An arginine on a β-strand, close to neighbouring helices, marks the site addressed here on the target, an EthD domain-containing protein from Alphaproteobacteria. The binder is a 125-residue nanobody. All structures and effects on binding described below come from prediction, with none measured at the bench.

Target sequence: MPAAFFIVRATVTDPAKRAAFDAWYSREHVPDAVKSFGATRAWRYWSLTEPSLHHAMYQFPDQDALDRAMSGPHLDRLIADFNRDWPDETRTREMLVLAEEFVP

Starting nanobody: QVQLVESGGGVVQTGDSLMLSCTVSGHTFKYYSLGWFRQTPRKQREFVAAIGIGGTLTIYGNSVKGRFTVSRDNAKNMVYLRMNSLKPEDTAVYFCAVDAENHFRLSRAENYDYWGQGTQVTVSS

Numbering runs sequentially along each chain, without an antibody scheme. Initially, CDR1 meets target Q63, D67 and M95, CDR2 lies against M70, D76 and I79, and CDR3 follows the strand bearing that arginine, R93. Each step makes substitutions in the incumbent, the best nanobody so far, and is compared with it.

## Step 1: G54->S/N102->S

G54 in CDR2 grazes target M70 and S71, while N102 in CDR3 rests on target R93 and hydrogen-bonds to it. The pair is predicted to be harmless but brings no gain, so the incumbent stays. S54 bonds to target D76 and S102 keeps hold of R93, suggesting that a small polar side chain fits either position.

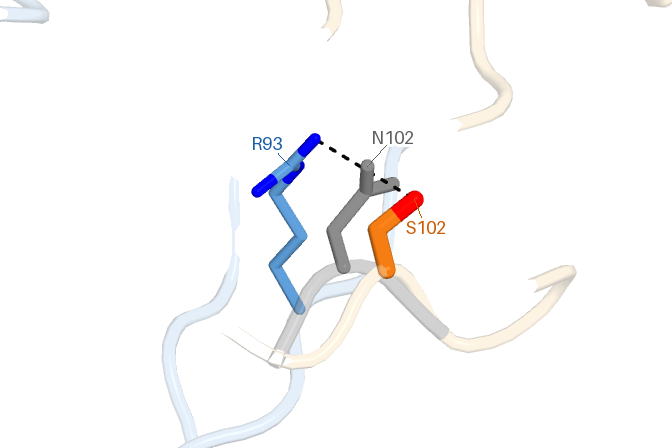
N102->S beside target R93, with the old side chain gray, the new one orange and target residues blue, as in all close-ups. In every panel, a dashed line is a polar contact in that particular model; some don't hold up in repeat predictions, and the text doesn't count them.

## Step 2: H103->R

H103 in CDR3 lies against target T92. With arginine, predicted affinity is higher, and the variant becomes the incumbent. The backbone of R103 hydrogen-bonds to target R93, and binder F104 reaches target L75, although CDR2 loses some contacts. The benefit may come from a resettled loop, since the new side chain finds no clear partner.

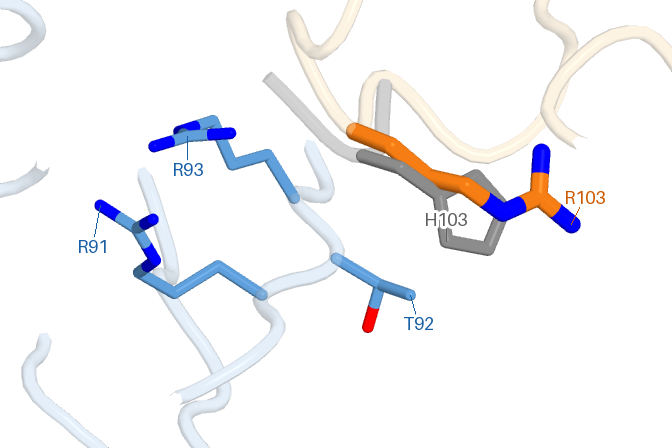
H103->R with target R91, T92 and R93.

## Step 3: L57->Y/R103->Q

L57 in CDR2 contacts target D76 through both packing and a backbone hydrogen bond; R103 bonds to target R93. The modelled interface deteriorates. Y57 keeps only the packing, and Q103 merely brushes target R91 and T92. Either lost backbone bond could be responsible.

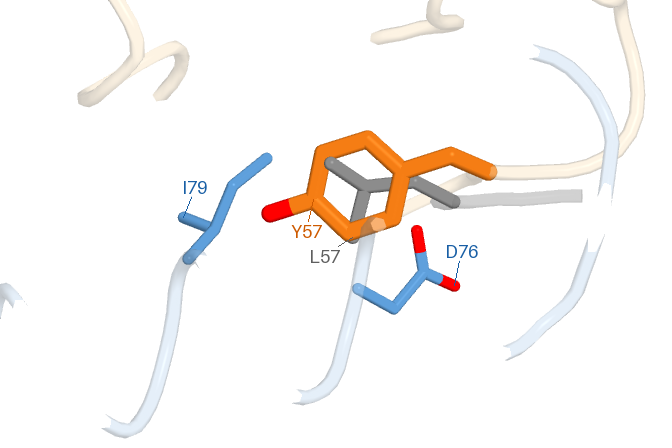
L57->Y with target D76 and I79.

## Step 4: R105->K/D113->K

In CDR3, R105 bonds to the backbone of target P87 and E89, near the like charge of target R91; D113 has no stable partner. The combination is predicted to be harmful. K105 retains only the P87 bond, and K113 stays unengaged. Lysine may bridge backbone carbonyls less well than arginine, but the charge reversal at 113 could also matter.

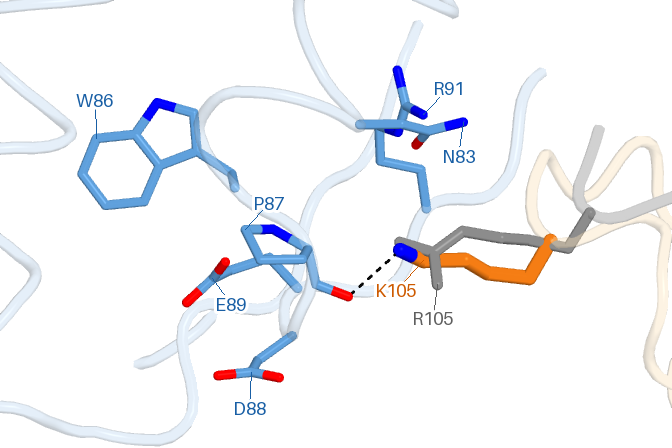
R105->K with target N83, W86, P87, D88, E89 and R91.

## Step 5: K30->S

K30 in CDR1 forms a salt bridge with target D67. Predicted affinity is lower with serine. S30 makes no lasting contact, presumably lacking both the reach and the charge to pair with this helix aspartate.

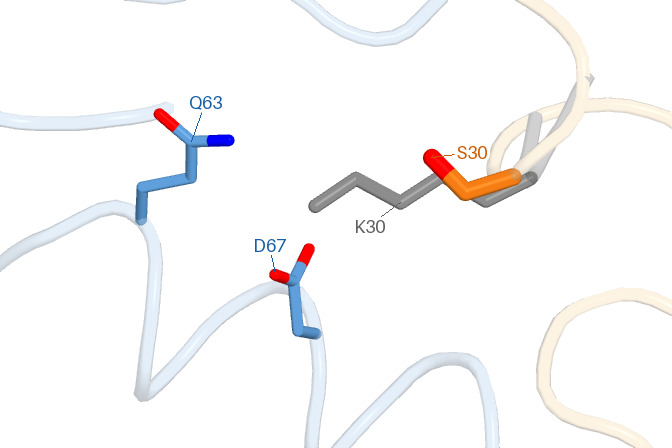
K30->S with target Q63 and D67.

## Step 6: Y31->R

Y31 in CDR1 hydrogen-bonds to target Q63 and D67 and leans on target M95. The substitution is predicted to be very harmful. No reliable pose emerges, so the cause is uncertain, but a flexible cation may be a poor substitute for a rigid ring, even beside an aspartate.

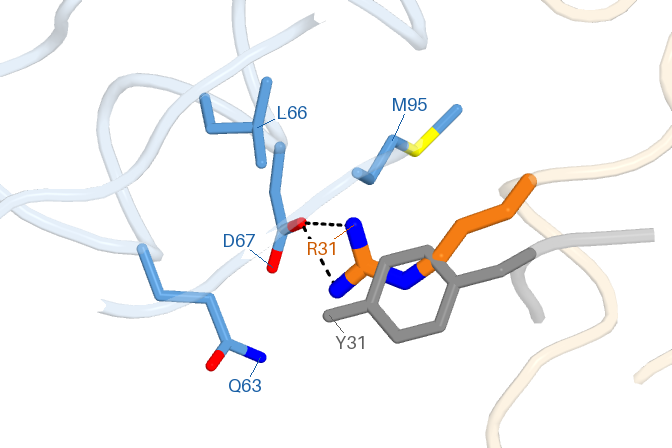
Y31->R with target Q63, L66, D67 and M95.

## Step 7: G54->L/R105->G

G54 sits lightly against target M70 and S71, and R105 holds the backbone of target P87 and E89. The modelled interface deteriorates sharply, and the nanobody cannot be placed with confidence. Crowding by leucine and loss of the arginine's bonds are both plausible causes.

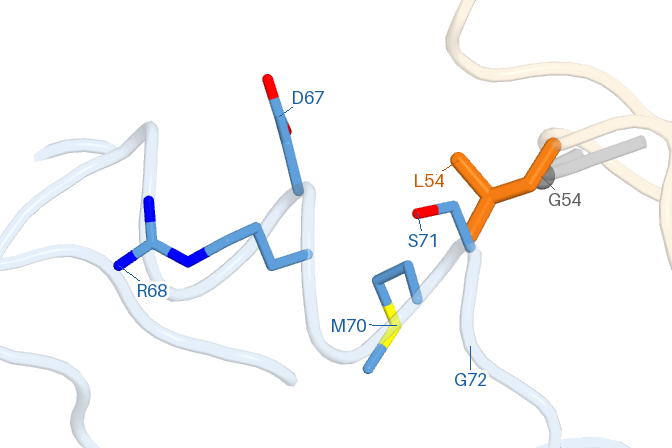
G54->L, overlaid on the earlier design's pose, with target D67, R68, M70, S71 and G72.

## Step 8: R103->F/F104->V

R103 bonds to target R93 through its backbone, while F104 nestles against target L75, I79 and R93. Predicted affinity is lower. The pose is too uncertain to show contacts, leaving neither substitution individually accountable.

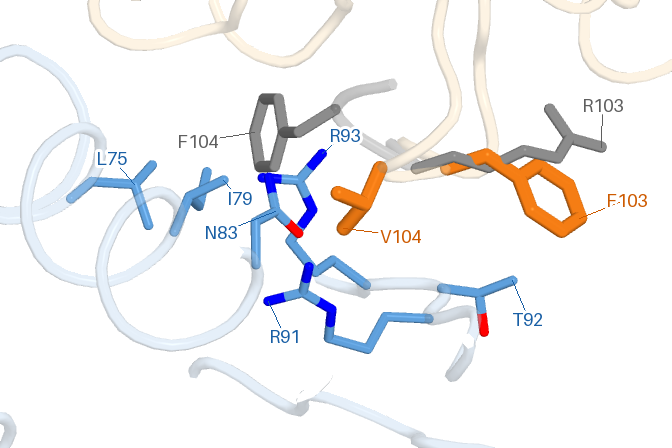
R103->F/F104->V with target L75, I79, N83, R91, T92 and R93.

## Step 9: T56->R/N102->T

T56 in CDR2 bonds to the backbone of target S71, and N102 engages target R93. This pair is predicted to be harmful. R56 keeps its bond and adds packing on target P73, and T102 still contacts R93. However, the backbone bonds from binder positions 102 and 103 to R93 disappear, perhaps reflecting a shifted CDR3.

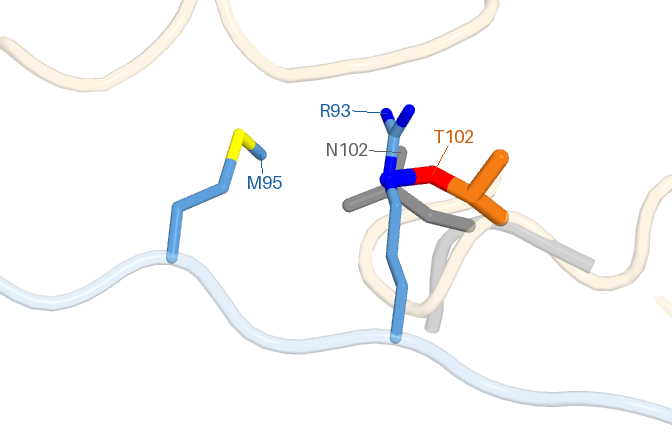
N102->T with target R93 and M95.

## Step 10: N102->F

N102 lies along target R93, bonding to it through the backbone. Predicted affinity is much lower with phenylalanine, and no dependable pose is found. Because serine was tolerated in step 1, the ring is probably too bulky or too nonpolar here.

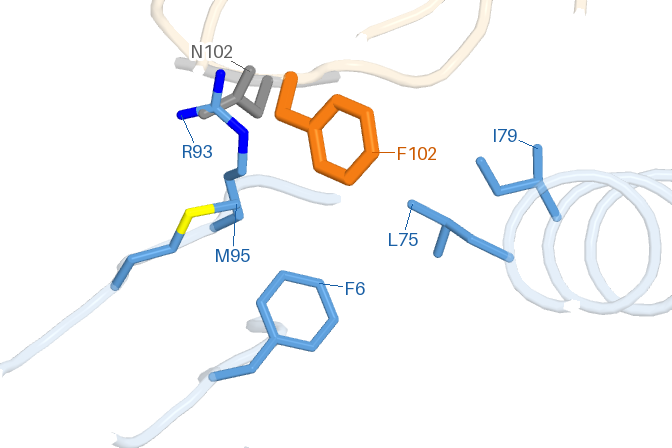
N102->F with target F6, L75, I79, R93 and M95.

## Step 11: E101->K/F104->T

In CDR3, E101 touches target T92 and pairs backbone to backbone with target R93; F104 contacts target L75, I79 and R93. The modelled interface improves greatly, and both substitutions are carried forward.

K101 preserves the glutamate's contacts. T104 instead settles on target T90 and bonds to the backbone of target R91 through both main chain and side chain. Binder T56 now bonds to target D76, and binder R105 escapes the like charge of R91, while R103 loses its bond to R93. Fuller strand-like pairing probably outweighs the lost aromatic packing, although the lysine's share cannot be separated.

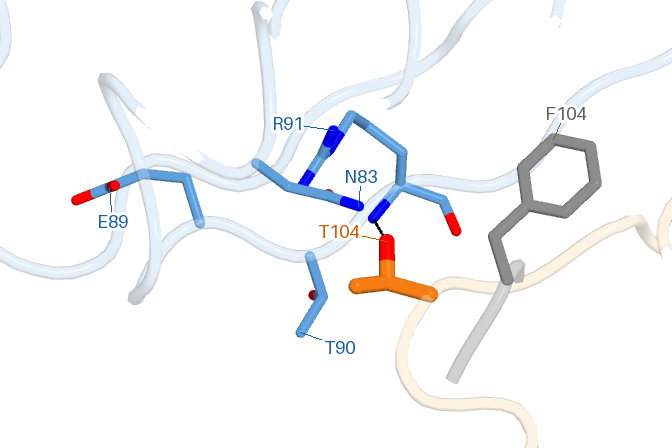
F104->T, with the old binder overlaid on the new pose, beside target N83, E89, T90 and R91.

## Step 12: G54->M/G55->A

G54 now shares a main-chain hydrogen bond with target G72, and G55 skims target D76. Predicted affinity is lower. M54 spreads over target M70, S71, L75 and D76, and A55 makes no stable contact. The G72 bond vanishes, as do the backbone bonds from binder T56 and L57 to D76, suggesting that added bulk displaces the turn.

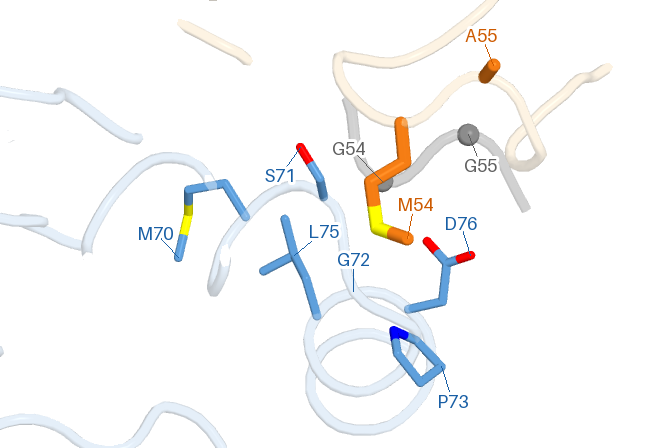
G54->M/G55->A with target M70, S71, G72, P73, L75 and D76.

## Step 13: G54->N/R103->Y

G54 pairs with target G72, whereas R103 only brushes target R91, T92 and R93. The modelled interface deteriorates. N54 reaches the G72 backbone with its side chain, and Y103 rests on target T90 and T92. Binder T56 and L57 each lose contact with target D76 in part, which may contribute, but neither substitution is isolated.

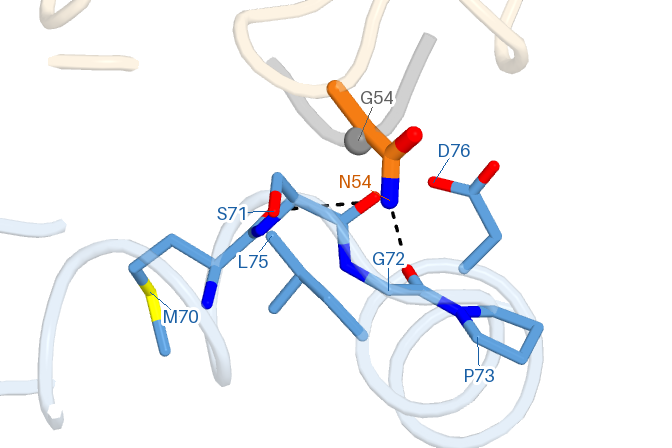
G54->N with target M70, S71, G72, P73, L75 and D76.

## Step 14: T28->N/A100->P

Neither T28 in CDR1 nor A100 in CDR3 has a persistent target contact. The pair is predicted to be helpful and joins the incumbent. N28 remains unengaged and P100 only grazes target R93, but binder I53 gains packing on target M95 and binder T104 on target R91. Proline might stiffen CDR3 in a suitable shape, though a contribution from N28 cannot be excluded.

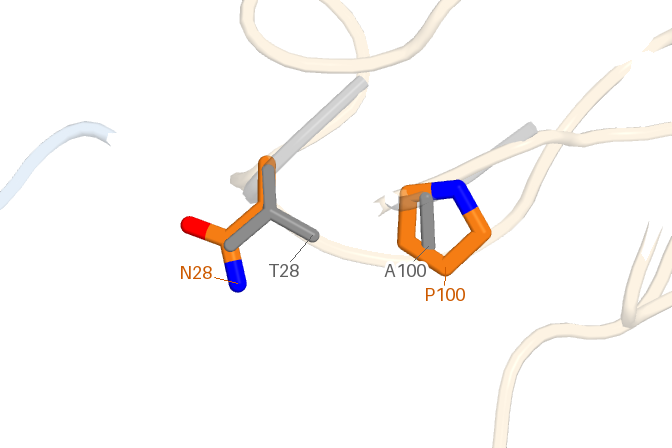
T28->N/A100->P, with no target residue near enough to be drawn.

## Step 15: T56->W

T56 hydrogen-bonds to target D76 through its hydroxyl and its backbone. Tryptophan is predicted to be strongly harmful. W56 keeps the backbone bond and covers target G72, P73 and D76, but this packing apparently cannot replace a compact donor beside the carboxylate.

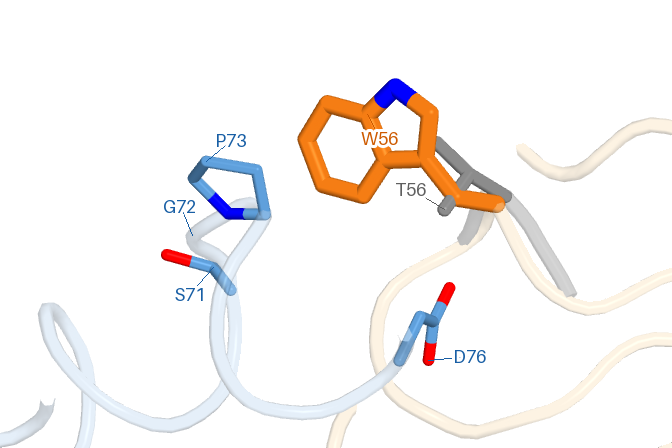
T56->W with target S71, G72, P73 and D76.

## Step 16: T104->N

T104 rests on target T90 and R91 and bonds to the R91 backbone. Predicted affinity is essentially unchanged, and threonine is retained. N104 loses the main-chain pairing but keeps the packing and bonds to the backbone of target E89 and R91, so another small polar residue seems able to serve.

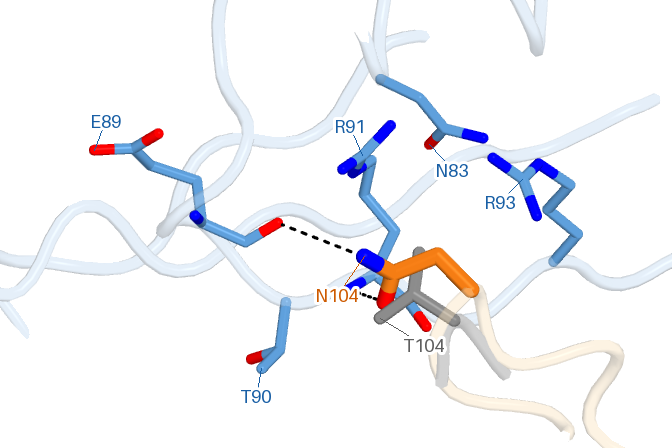
T104->N with target N83, E89, T90, R91 and R93.

## Step 17: N102->Q/T104->I

N102 bonds to both the side chain and backbone of target R93, and T104 to the backbone of target R91. The modelled interface deteriorates severely. Q102 no longer bonds to the R93 backbone, and I104 retains only packing on R91. Overreach by glutamine and the missing hydroxyl could each undermine the strand pairing.

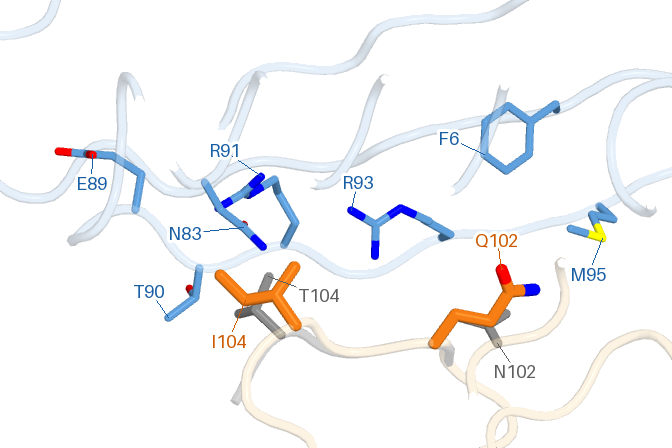
N102->Q/T104->I with target F6, N83, E89, T90, R91, R93 and M95.

## Step 18: R103->L

R103 has only slight contact with target R91, T92 and R93. Predicted affinity is far lower with leucine. L103 sits on T92, while binder K101 loses that contact and binder N102 and R105 lose bonds to the backbone of target R93 and D88, respectively. Arginine may support the loop's arrangement; its own contacts do not explain so large an effect.

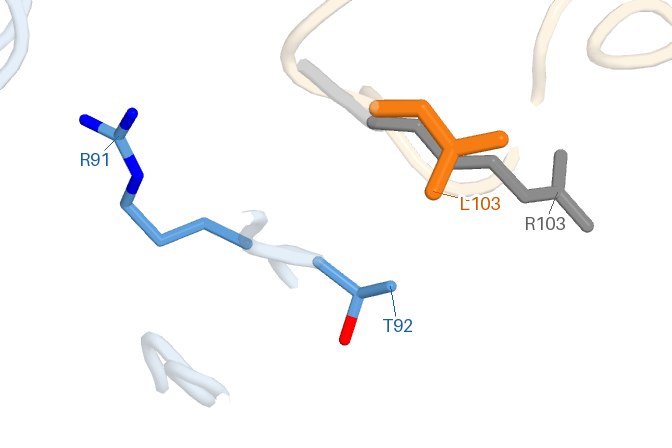
R103->L with target R91 and T92.

## Step 19: Y31->F

Y31 bonds to target Q63 and D67 and lies against target D67 and M95. Removing its hydroxyl is predicted to be very harmful. F31 keeps only the M95 contact, which binder I53 loses. Together with step 6, this suggests that the position needs a ring and a polar tip together.

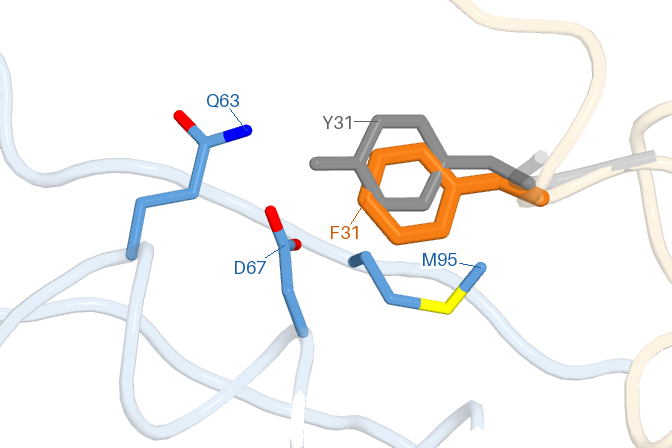
Y31->F with target Q63, D67 and M95.

## The resulting design

The best design overall comes from step 14 and carries T28->N/A100->P/E101->K/H103->R/F104->T. Its predicted affinity is far higher than that of the starting nanobody, and its interface is modelled with confidence.

Final nanobody: QVQLVESGGGVVQTGDSLMLSCTVSGHNFKYYSLGWFRQTPRKQREFVAAIGIGGTLTIYGNSVKGRFTVSRDNAKNMVYLRMNSLKPEDTAVYFCAVDPKNRTRLSRAENYDYWGQGTQVTVSS

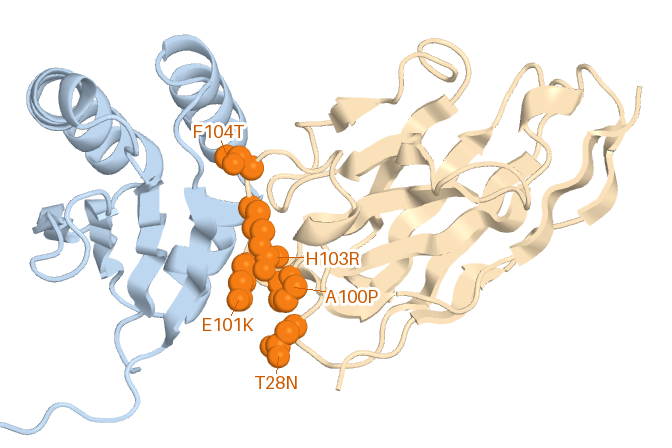
The whole final complex, with the target pale blue, the binder pale orange and side chains that differ from the start as orange spheres.

## What the target wants

The predictions favor a CDR3 that pairs with the target strand from T90 to R93. Binder K101 supplies backbone pairing, positions 102 and 104 suit small polar side chains (asparagine at 102, threonine or asparagine at 104), and R105 reaches the backbone of the adjoining target loop. Arginine is preferred at 103 despite its sparse contacts, and P100 is favored in combination with N28.

On the helical side, the predictions favor a long cation at binder position 30 for target D67 and tyrosine at 31 for target Q63, D67 and M95. CDR2 does best with a compact turn at 54 and 55, threonine at 56 for target D76, and aliphatic I53 and L57 against target L75, M95 and I79.

They argue against bulk at binder positions 54, 56 and 102, leucine at 103, and trading hydrogen bonds for extra hydrophobic packing.